The target is a transcriptional regulator annotated as an AbiEi antitoxin of a type IV toxin-antitoxin system. The binding site spans helices and loops near the end of its chain, and the binder is a nanobody.

Target sequence: MLDEAREGNMVCIRRGVYAKADQLADAMIDLNLVVPSGILCYFSAWNVHELTTSLPQSYHVAVKRGRKIVLPTYPLIELHHITDDLFEIGLEERLVSNYKIRIYDVERCVCDAVKYRNKIGQDVCAEIVKNYLSRPTRDISKLMDYANKLRVLSIIKKYLEIQL

Starting nanobody: QVQLVESGGGLVQAGGSLRLSCAASGSISSIDIAGWYRQAPGKQRDFLAVIDDGGITIYADSVKGRFTISRDNAKNTAYLQMNSLKVEDTAVYYCAAKFPSNRRTSYWGQGTQVTVSS

The two are predicted to dock like this:
């Protein structure tokens, strides 16, 4: 382990946690080891749900507001601090690359895209909404319930209005 | 090939009612999502209402409470019930729909004229 780390074959994620460099190029890591209780979100969750074709350059992880955590230098993680009352909306567990991860479901992911559309880009947001509505498993009632709780209902309705 | 045909337009006095129909033909499956729009001369096309395959509806604020969208999957038809019509409702009314065979493609009807007289 230490000899392989010195030769660049192993990367220390954090104290007592090691991985090979080529394993960290995979689409997913064991999020519970790196960011305990974190929830995969934004570009990372959009990619997992196939709402975008863009590969994220870092792992986007939601944590409760005020959470203090020491991140490793690798892999790159972008923390997003979410208020406690919104933090668990749409939380699910999913098996990704043989890891059980906490991730926001597709409906929460759409609400997040709409909420931050000015930051991520109107074209990215429109792509996510279009891909979502094309899914046979879409649940508009659930989407609108989340949108109301996340205070984006009026904007979500505008995206639904223009889909025809 | 899929075609949408609107019917039920015409001349009506203010305060009156009309029911528009949008019948889909040429599709094996029921309508996935359907919507109604209108366009008055010299104006942008306005959204009115949309209904999904589970019966969830969304209305423009300007028609909420006066207009009702519905669907009959057995007839592959969407409807717009318009009550308490105003002169400002005068426009060409269009239906649009998507189908499960390609949920990214929208089909549009040719439009039906609704004229509300005072």

All structures and binding outcomes here are computed estimates, and none is measured. Numbering is sequential along each chain, so the nanobody ends at 118 and every higher number belongs to the target.

In the starting model, nanobody Asp32 and Asp53 form salt bridges with target Arg138, while Ile56 and Ile58 cover a largely hydrophobic helical patch. Nanobody Tyr37, Lys98, Ser106 and Trp108 gather around the target's last residue, Leu164. This design is the first running best.

Would Ile56→Glu in CDR2, with Arg103→Phe and Arg104→Leu in CDR3, tighten or loosen the grip on the target?

Result: Loosen it greatly, the prediction says. Originally Ile56 rests on target Ile140 and Ser141, Arg103 lies against Ser134 and Pro136, and Arg104 hydrogen-bonds to Asn131. Both arginines sit near positive target residues, yet replacing them while adding a charge beside Ile140 leaves no reliable binding arrangement. No single replacement can be blamed.

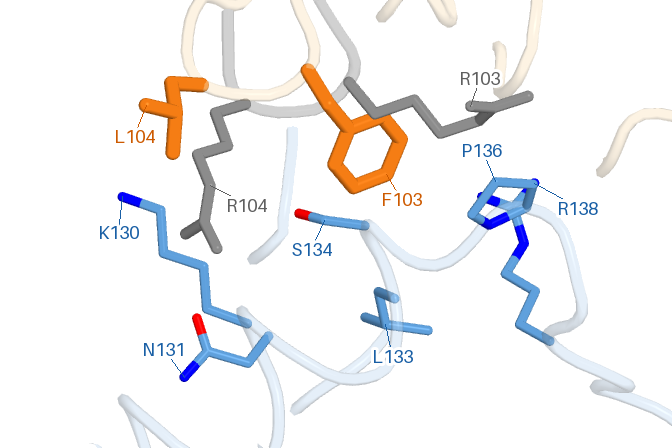
Arg103→Phe and Arg104→Leu are laid onto the earlier pose near target Lys130, Ser134 and Arg138, with old side chains gray, new ones orange and target residues blue. Throughout, dashed lines are the polar contacts of just the one model drawn; the text counts only contacts that most of the models share.

What is the expected binding outcome of Ser106→Leu in CDR3, relative to the running best?

Result: Likely impaired. The small serine fits against target Leu164, whereas the mutant cannot be placed with confidence. Leucine suits another leucine chemically, but there may be too little room for it.

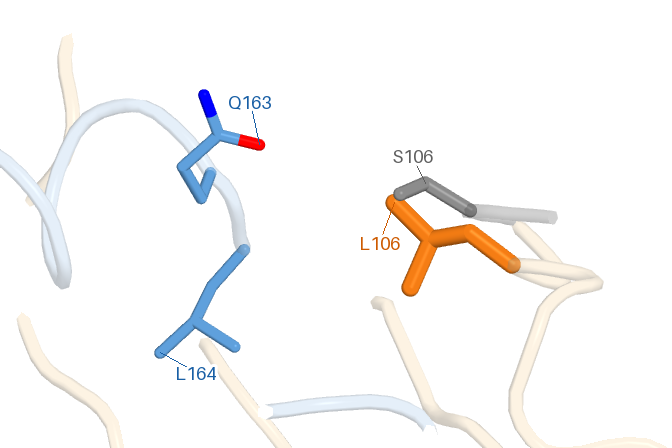
Ser106→Leu is shown with target Gln163 and Leu164.

Does the CDR2 mutant Asp53→Tyr outperform the running best at binding?

Result: Yes, it is predicted to, and it becomes the running best. The salt bridge from position 53 to target Arg138 gives way to a glancing contact. Elsewhere, nanobody Ile33 meets target Gln163, Lys64 is no longer near the like-charged Lys157, and Trp108 loses contact with Leu164. The benefit may come from this wider resettling more than from the ring itself.

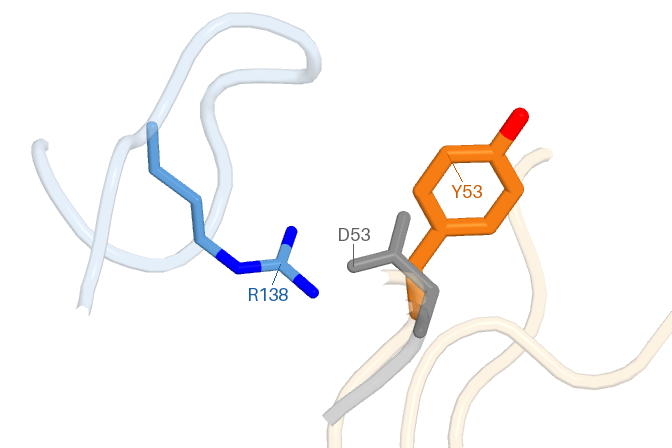
Asp53→Tyr is shown with target Arg138.

Would Arg103→Tyr in CDR3 tighten or loosen the grip?

Result: Loosen it sharply, by prediction. Arginine lies along target Ser134 and Pro136, and with tyrosine no dependable pose emerges. A rigid ring may follow that surface less well than a long, flexible chain.

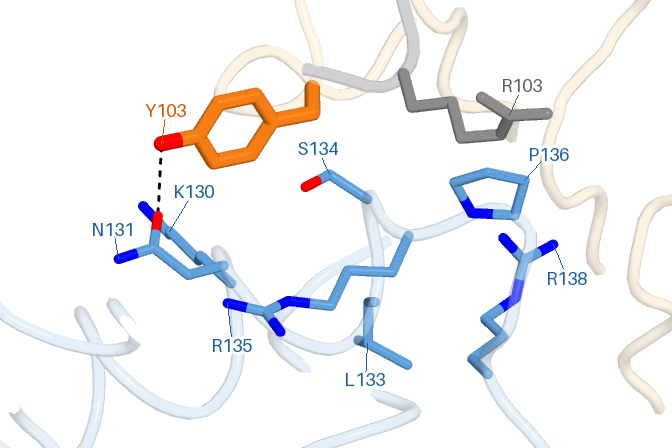
Arg103→Tyr appears beside target Ser134, Pro136 and Arg138.

How are Ala34→Leu and Gly35→Leu in CDR1, with Val50→Ile in CDR2, expected to affect binding?

Result: Likely much impaired. All three original residues just graze target Leu164, and Val50 also brushes Leu160 and Gln163. Enlarging them together leaves the complex uncertain, perhaps because they crowd the target's tail.

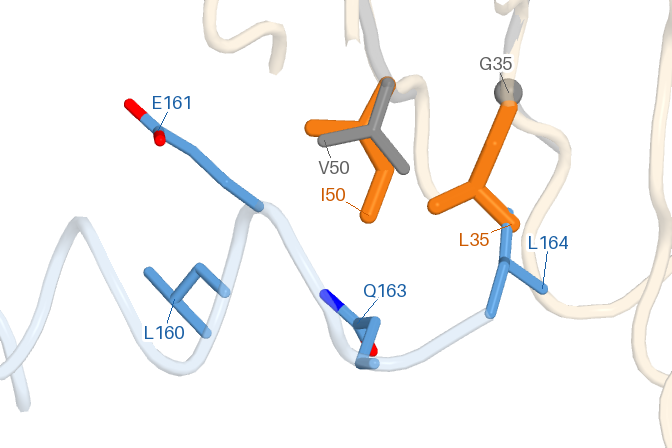
Val50→Ile and Gly35→Leu are overlaid on the earlier pose near target Leu160, Gln163 and Leu164.

Does the CDR3 mutant Ala96→Leu outperform the running best?

Result: No, its predicted binding is far weaker. Alanine's methyl group already touches target Leu164, and the leucine version finds no convincing fit. The extra carbons probably compete for the space that the target residue needs.

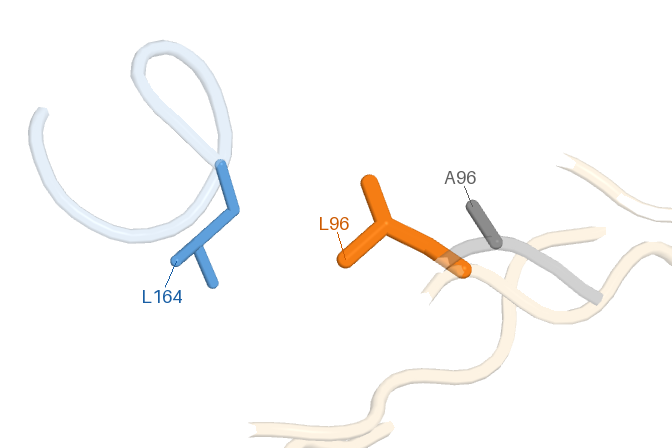
Ala96→Leu is drawn with target Leu164.

Would Ala34→Ile, Asp52→Ile and Arg103→Ile, one in each CDR, tighten or loosen the grip?

Result: Loosen it severely, as modelled. Ala34 only skims target Leu164 and Asp52 skims Arg138 and Ile140, while Arg103 has firmer contact with Ser134 and Pro136. The mutant has no trustworthy pose. Losing the arginine may be enough to explain this, but the effects cannot be separated.

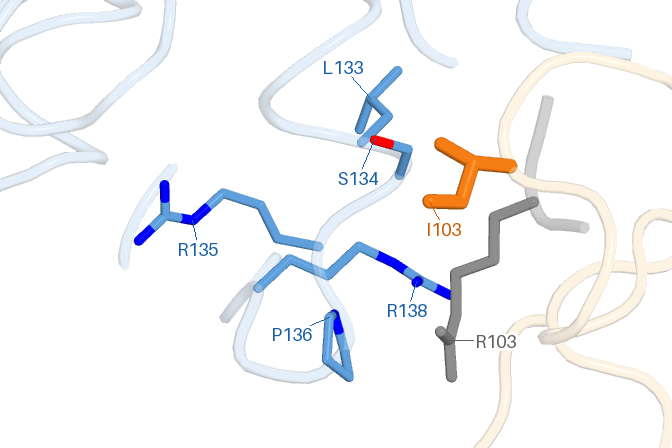
Arg103→Ile is laid onto the earlier pose beside target Ser134, Pro136 and Arg138.

What binding outcome is expected from Arg103→Thr in CDR3?

Result: Likely much impaired. Threonine removes the positive charge near target Arg138, but the nanobody no longer docks convincingly. A short, branched side chain probably cannot reproduce arginine's contact with Ser134 and Pro136.

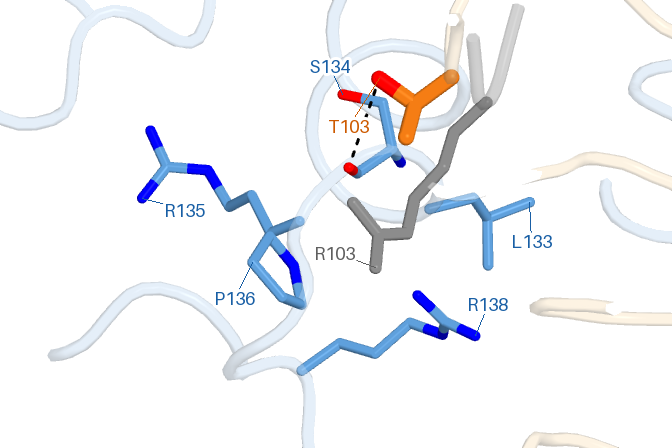
Arg103→Thr is shown with target Ser134, Pro136 and Arg138.

Does the CDR2 mutant Val50→Thr outperform the running best?

Result: Yes, in the prediction, and Thr50 is carried forward with Tyr53. Valine lightly touches target Leu160, Gln163 and Leu164, while threonine brushes only Leu164. The replacement swaps a methyl for a hydroxyl at nearly the same size, but no new contact explains the gain.

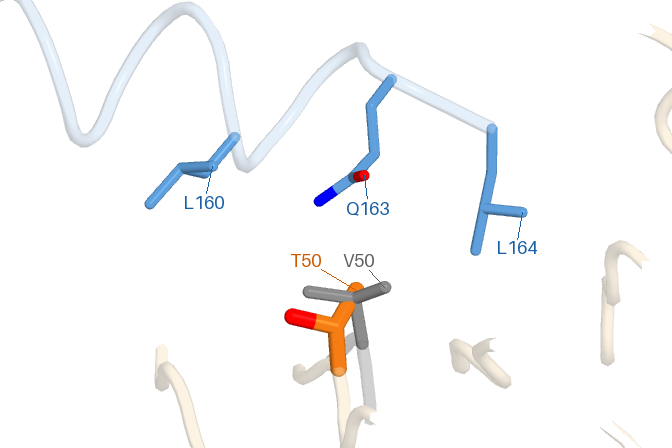
Val50→Thr appears near target Leu160, Gln163 and Leu164.

Would Arg103→His in CDR3 tighten or loosen the grip?

Result: Loosen it, according to the model. Histidine keeps the contact with target Ser134 but loses Pro136. The neighbouring nanobody Arg104 also gives up Ser134 and its hydrogen bond to Asn131, which suggests that position 103 helps seat this part of the loop.

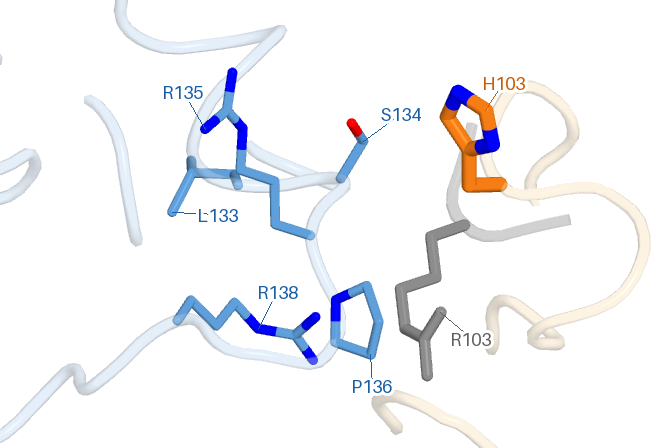
Arg103→His is drawn with target Ser134, Pro136 and Arg138.

How is Arg103→Gly in CDR3 expected to compare with the running best?

Result: Binding is likely impaired. Glycine has no side chain to lay against target Ser134 and Pro136, and it makes no lasting contact. That packing seems to be worth more than relief from the like charge of Arg138.

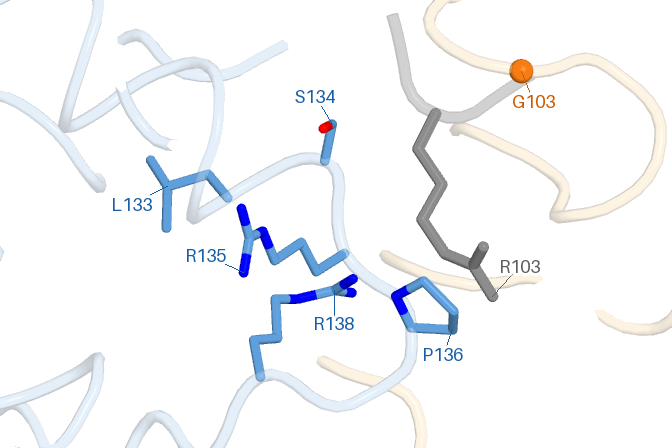
Arg103→Gly is shown beside target Ser134, Pro136 and Arg138.

Does the CDR1 mutant Asp32→Leu outperform the running best?

Result: No, it is predicted to underperform by a wide margin. With tyrosine at position 53, Asp32 supplies the remaining salt bridge to target Arg138. Leucine has a similar shape but no charge, which plausibly explains why no reliable complex emerges.

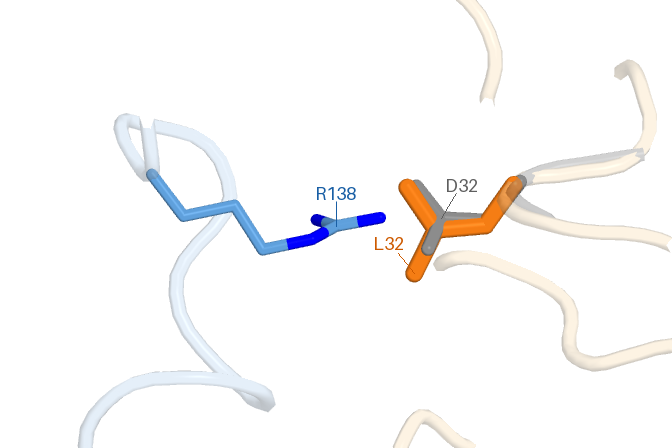
Asp32→Leu is overlaid on the earlier pose next to target Arg138.

Would Gly35→Leu alone, in CDR1, tighten or loosen the grip?

Result: Loosen it greatly, in the computed comparison. Glycine sits just within reach of target Leu164, and with leucine the placement becomes uncertain. This replacement is therefore damaging even without its earlier companions, probably through crowding.

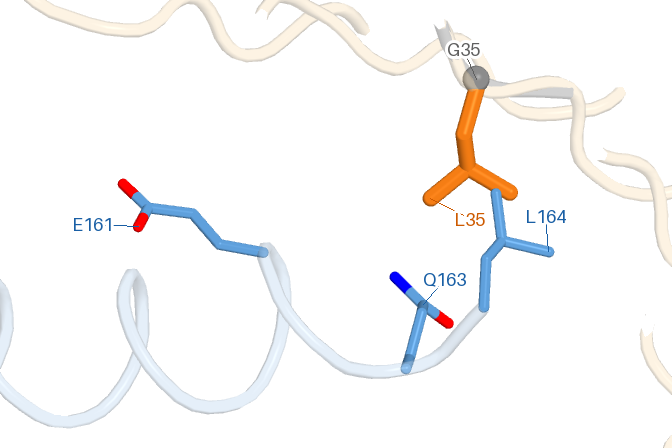
Gly35→Leu is laid onto the earlier pose near target Glu161, Gln163 and Leu164.

What is the expected binding outcome of Ile58→Gln in CDR2?

Result: Likely much impaired. Isoleucine nestles against target Met144 and Leu160, whereas the mutant lacks a well-defined pose. A polar amide is presumably costly to bury against these nonpolar side chains.

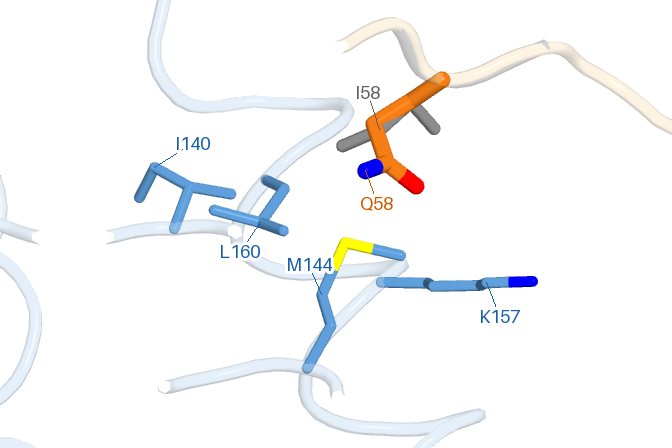
Ile58→Gln appears among target Ile140, Met144, Lys157 and Leu160.

Does the CDR3 mutant Ala97→Tyr outperform the running best?

Result: No, it is expected to underperform. Despite its size, tyrosine only grazes target Leu164, as alanine does. Meanwhile nanobody Ile58 loses contact with Met144, so the ring may shift the fit without adding useful packing.

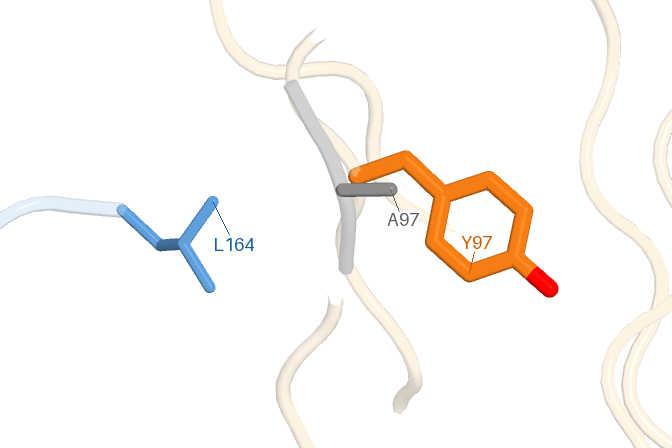
Ala97→Tyr is shown with target Leu164.

Would Asp32→Val in CDR1, with Ala96→Ile and Arg103→Lys in CDR3, tighten or loosen the grip?

Result: Loosen it drastically, by prediction. The mutant removes the charge that pairs with target Arg138, adds bulk against Leu164 and shortens the side chain lying on Ser134 and Pro136. No credible pose remains. Any of the three could contribute, so lysine's own effect is unresolved.

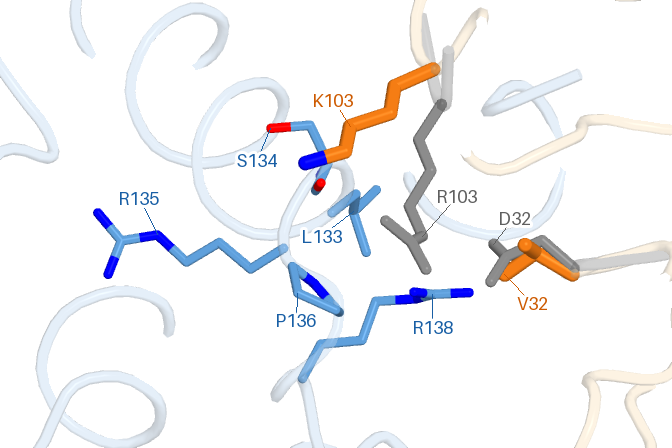
Arg103→Lys and Asp32→Val are overlaid on the earlier pose near target Ser134, Pro136 and Arg138.

How are Ile56→Thr, Thr57→Val and Ile58→Leu, all in CDR2, expected to affect binding?

Result: Likely improved, and all three are kept. Thr56 retains the contact with target Ile140 and regains Ser141, a mixed surface that may suit its methyl and hydroxyl. Position 57 makes no consistent contact before or after. Leu58 stays on Leu160 and trades Met144 for Lys157. The credit belongs to the group, since none is tested alone.

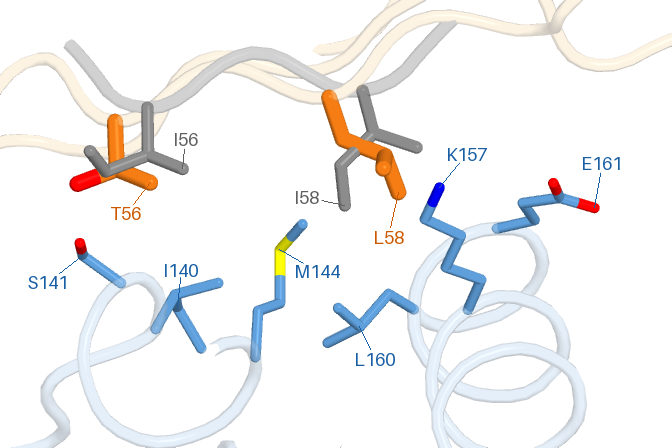
Ile58→Leu and Ile56→Thr are drawn with target Ile140, Ser141, Met144, Lys157 and Leu160.

The best design overall carries Val50→Thr, Asp53→Tyr, Ile56→Thr, Thr57→Val and Ile58→Leu. It is predicted to bind far better than the starting nanobody, with a confidently modelled interface.

Final nanobody: QVQLVESGGGLVQAGGSLRLSCAASGSISSIDIAGWYRQAPGKQRDFLATIDYGGTVLYADSVKGRFTISRDNAKNTAYLQMNSLKVEDTAVYYCAAKFPSNRRTSYWGQGTQVTVSS

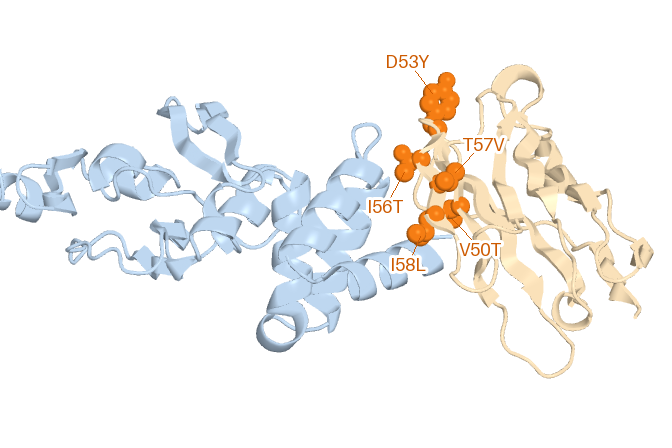
The whole final complex shows the target in pale blue, the nanobody in pale orange and the side chains that differ from the start as orange spheres.

What does this target want from a binder?

The predictions favor a snug cradle for the target's tail. In the final model, nanobody Tyr37, Ala96, Lys98, Ser106 and Trp108 surround Leu164. Tyr37 and Lys98 hydrogen-bond to the backbone of Glu161 and Gln163, respectively, while Phe47 and Ile33 rest against those same residues. Small side chains are preferred at nanobody positions 35, 96, 97 and 106.

Along the target's loop, the predictions favor Asp32 to pair with Arg138, and the long Arg103 to cover Ser134 and Pro136 despite the nearby positive charge. In CDR2 they favor Thr50 and Tyr53, for reasons the contacts leave unclear, and the Thr56, Val57 and Leu58 combination, which keeps position 58 aliphatic against Leu160. They argue against adding bulk around Leu164, removing the charge at position 32, putting a polar amide at 58, or exchanging Arg103 for a short or aromatic residue.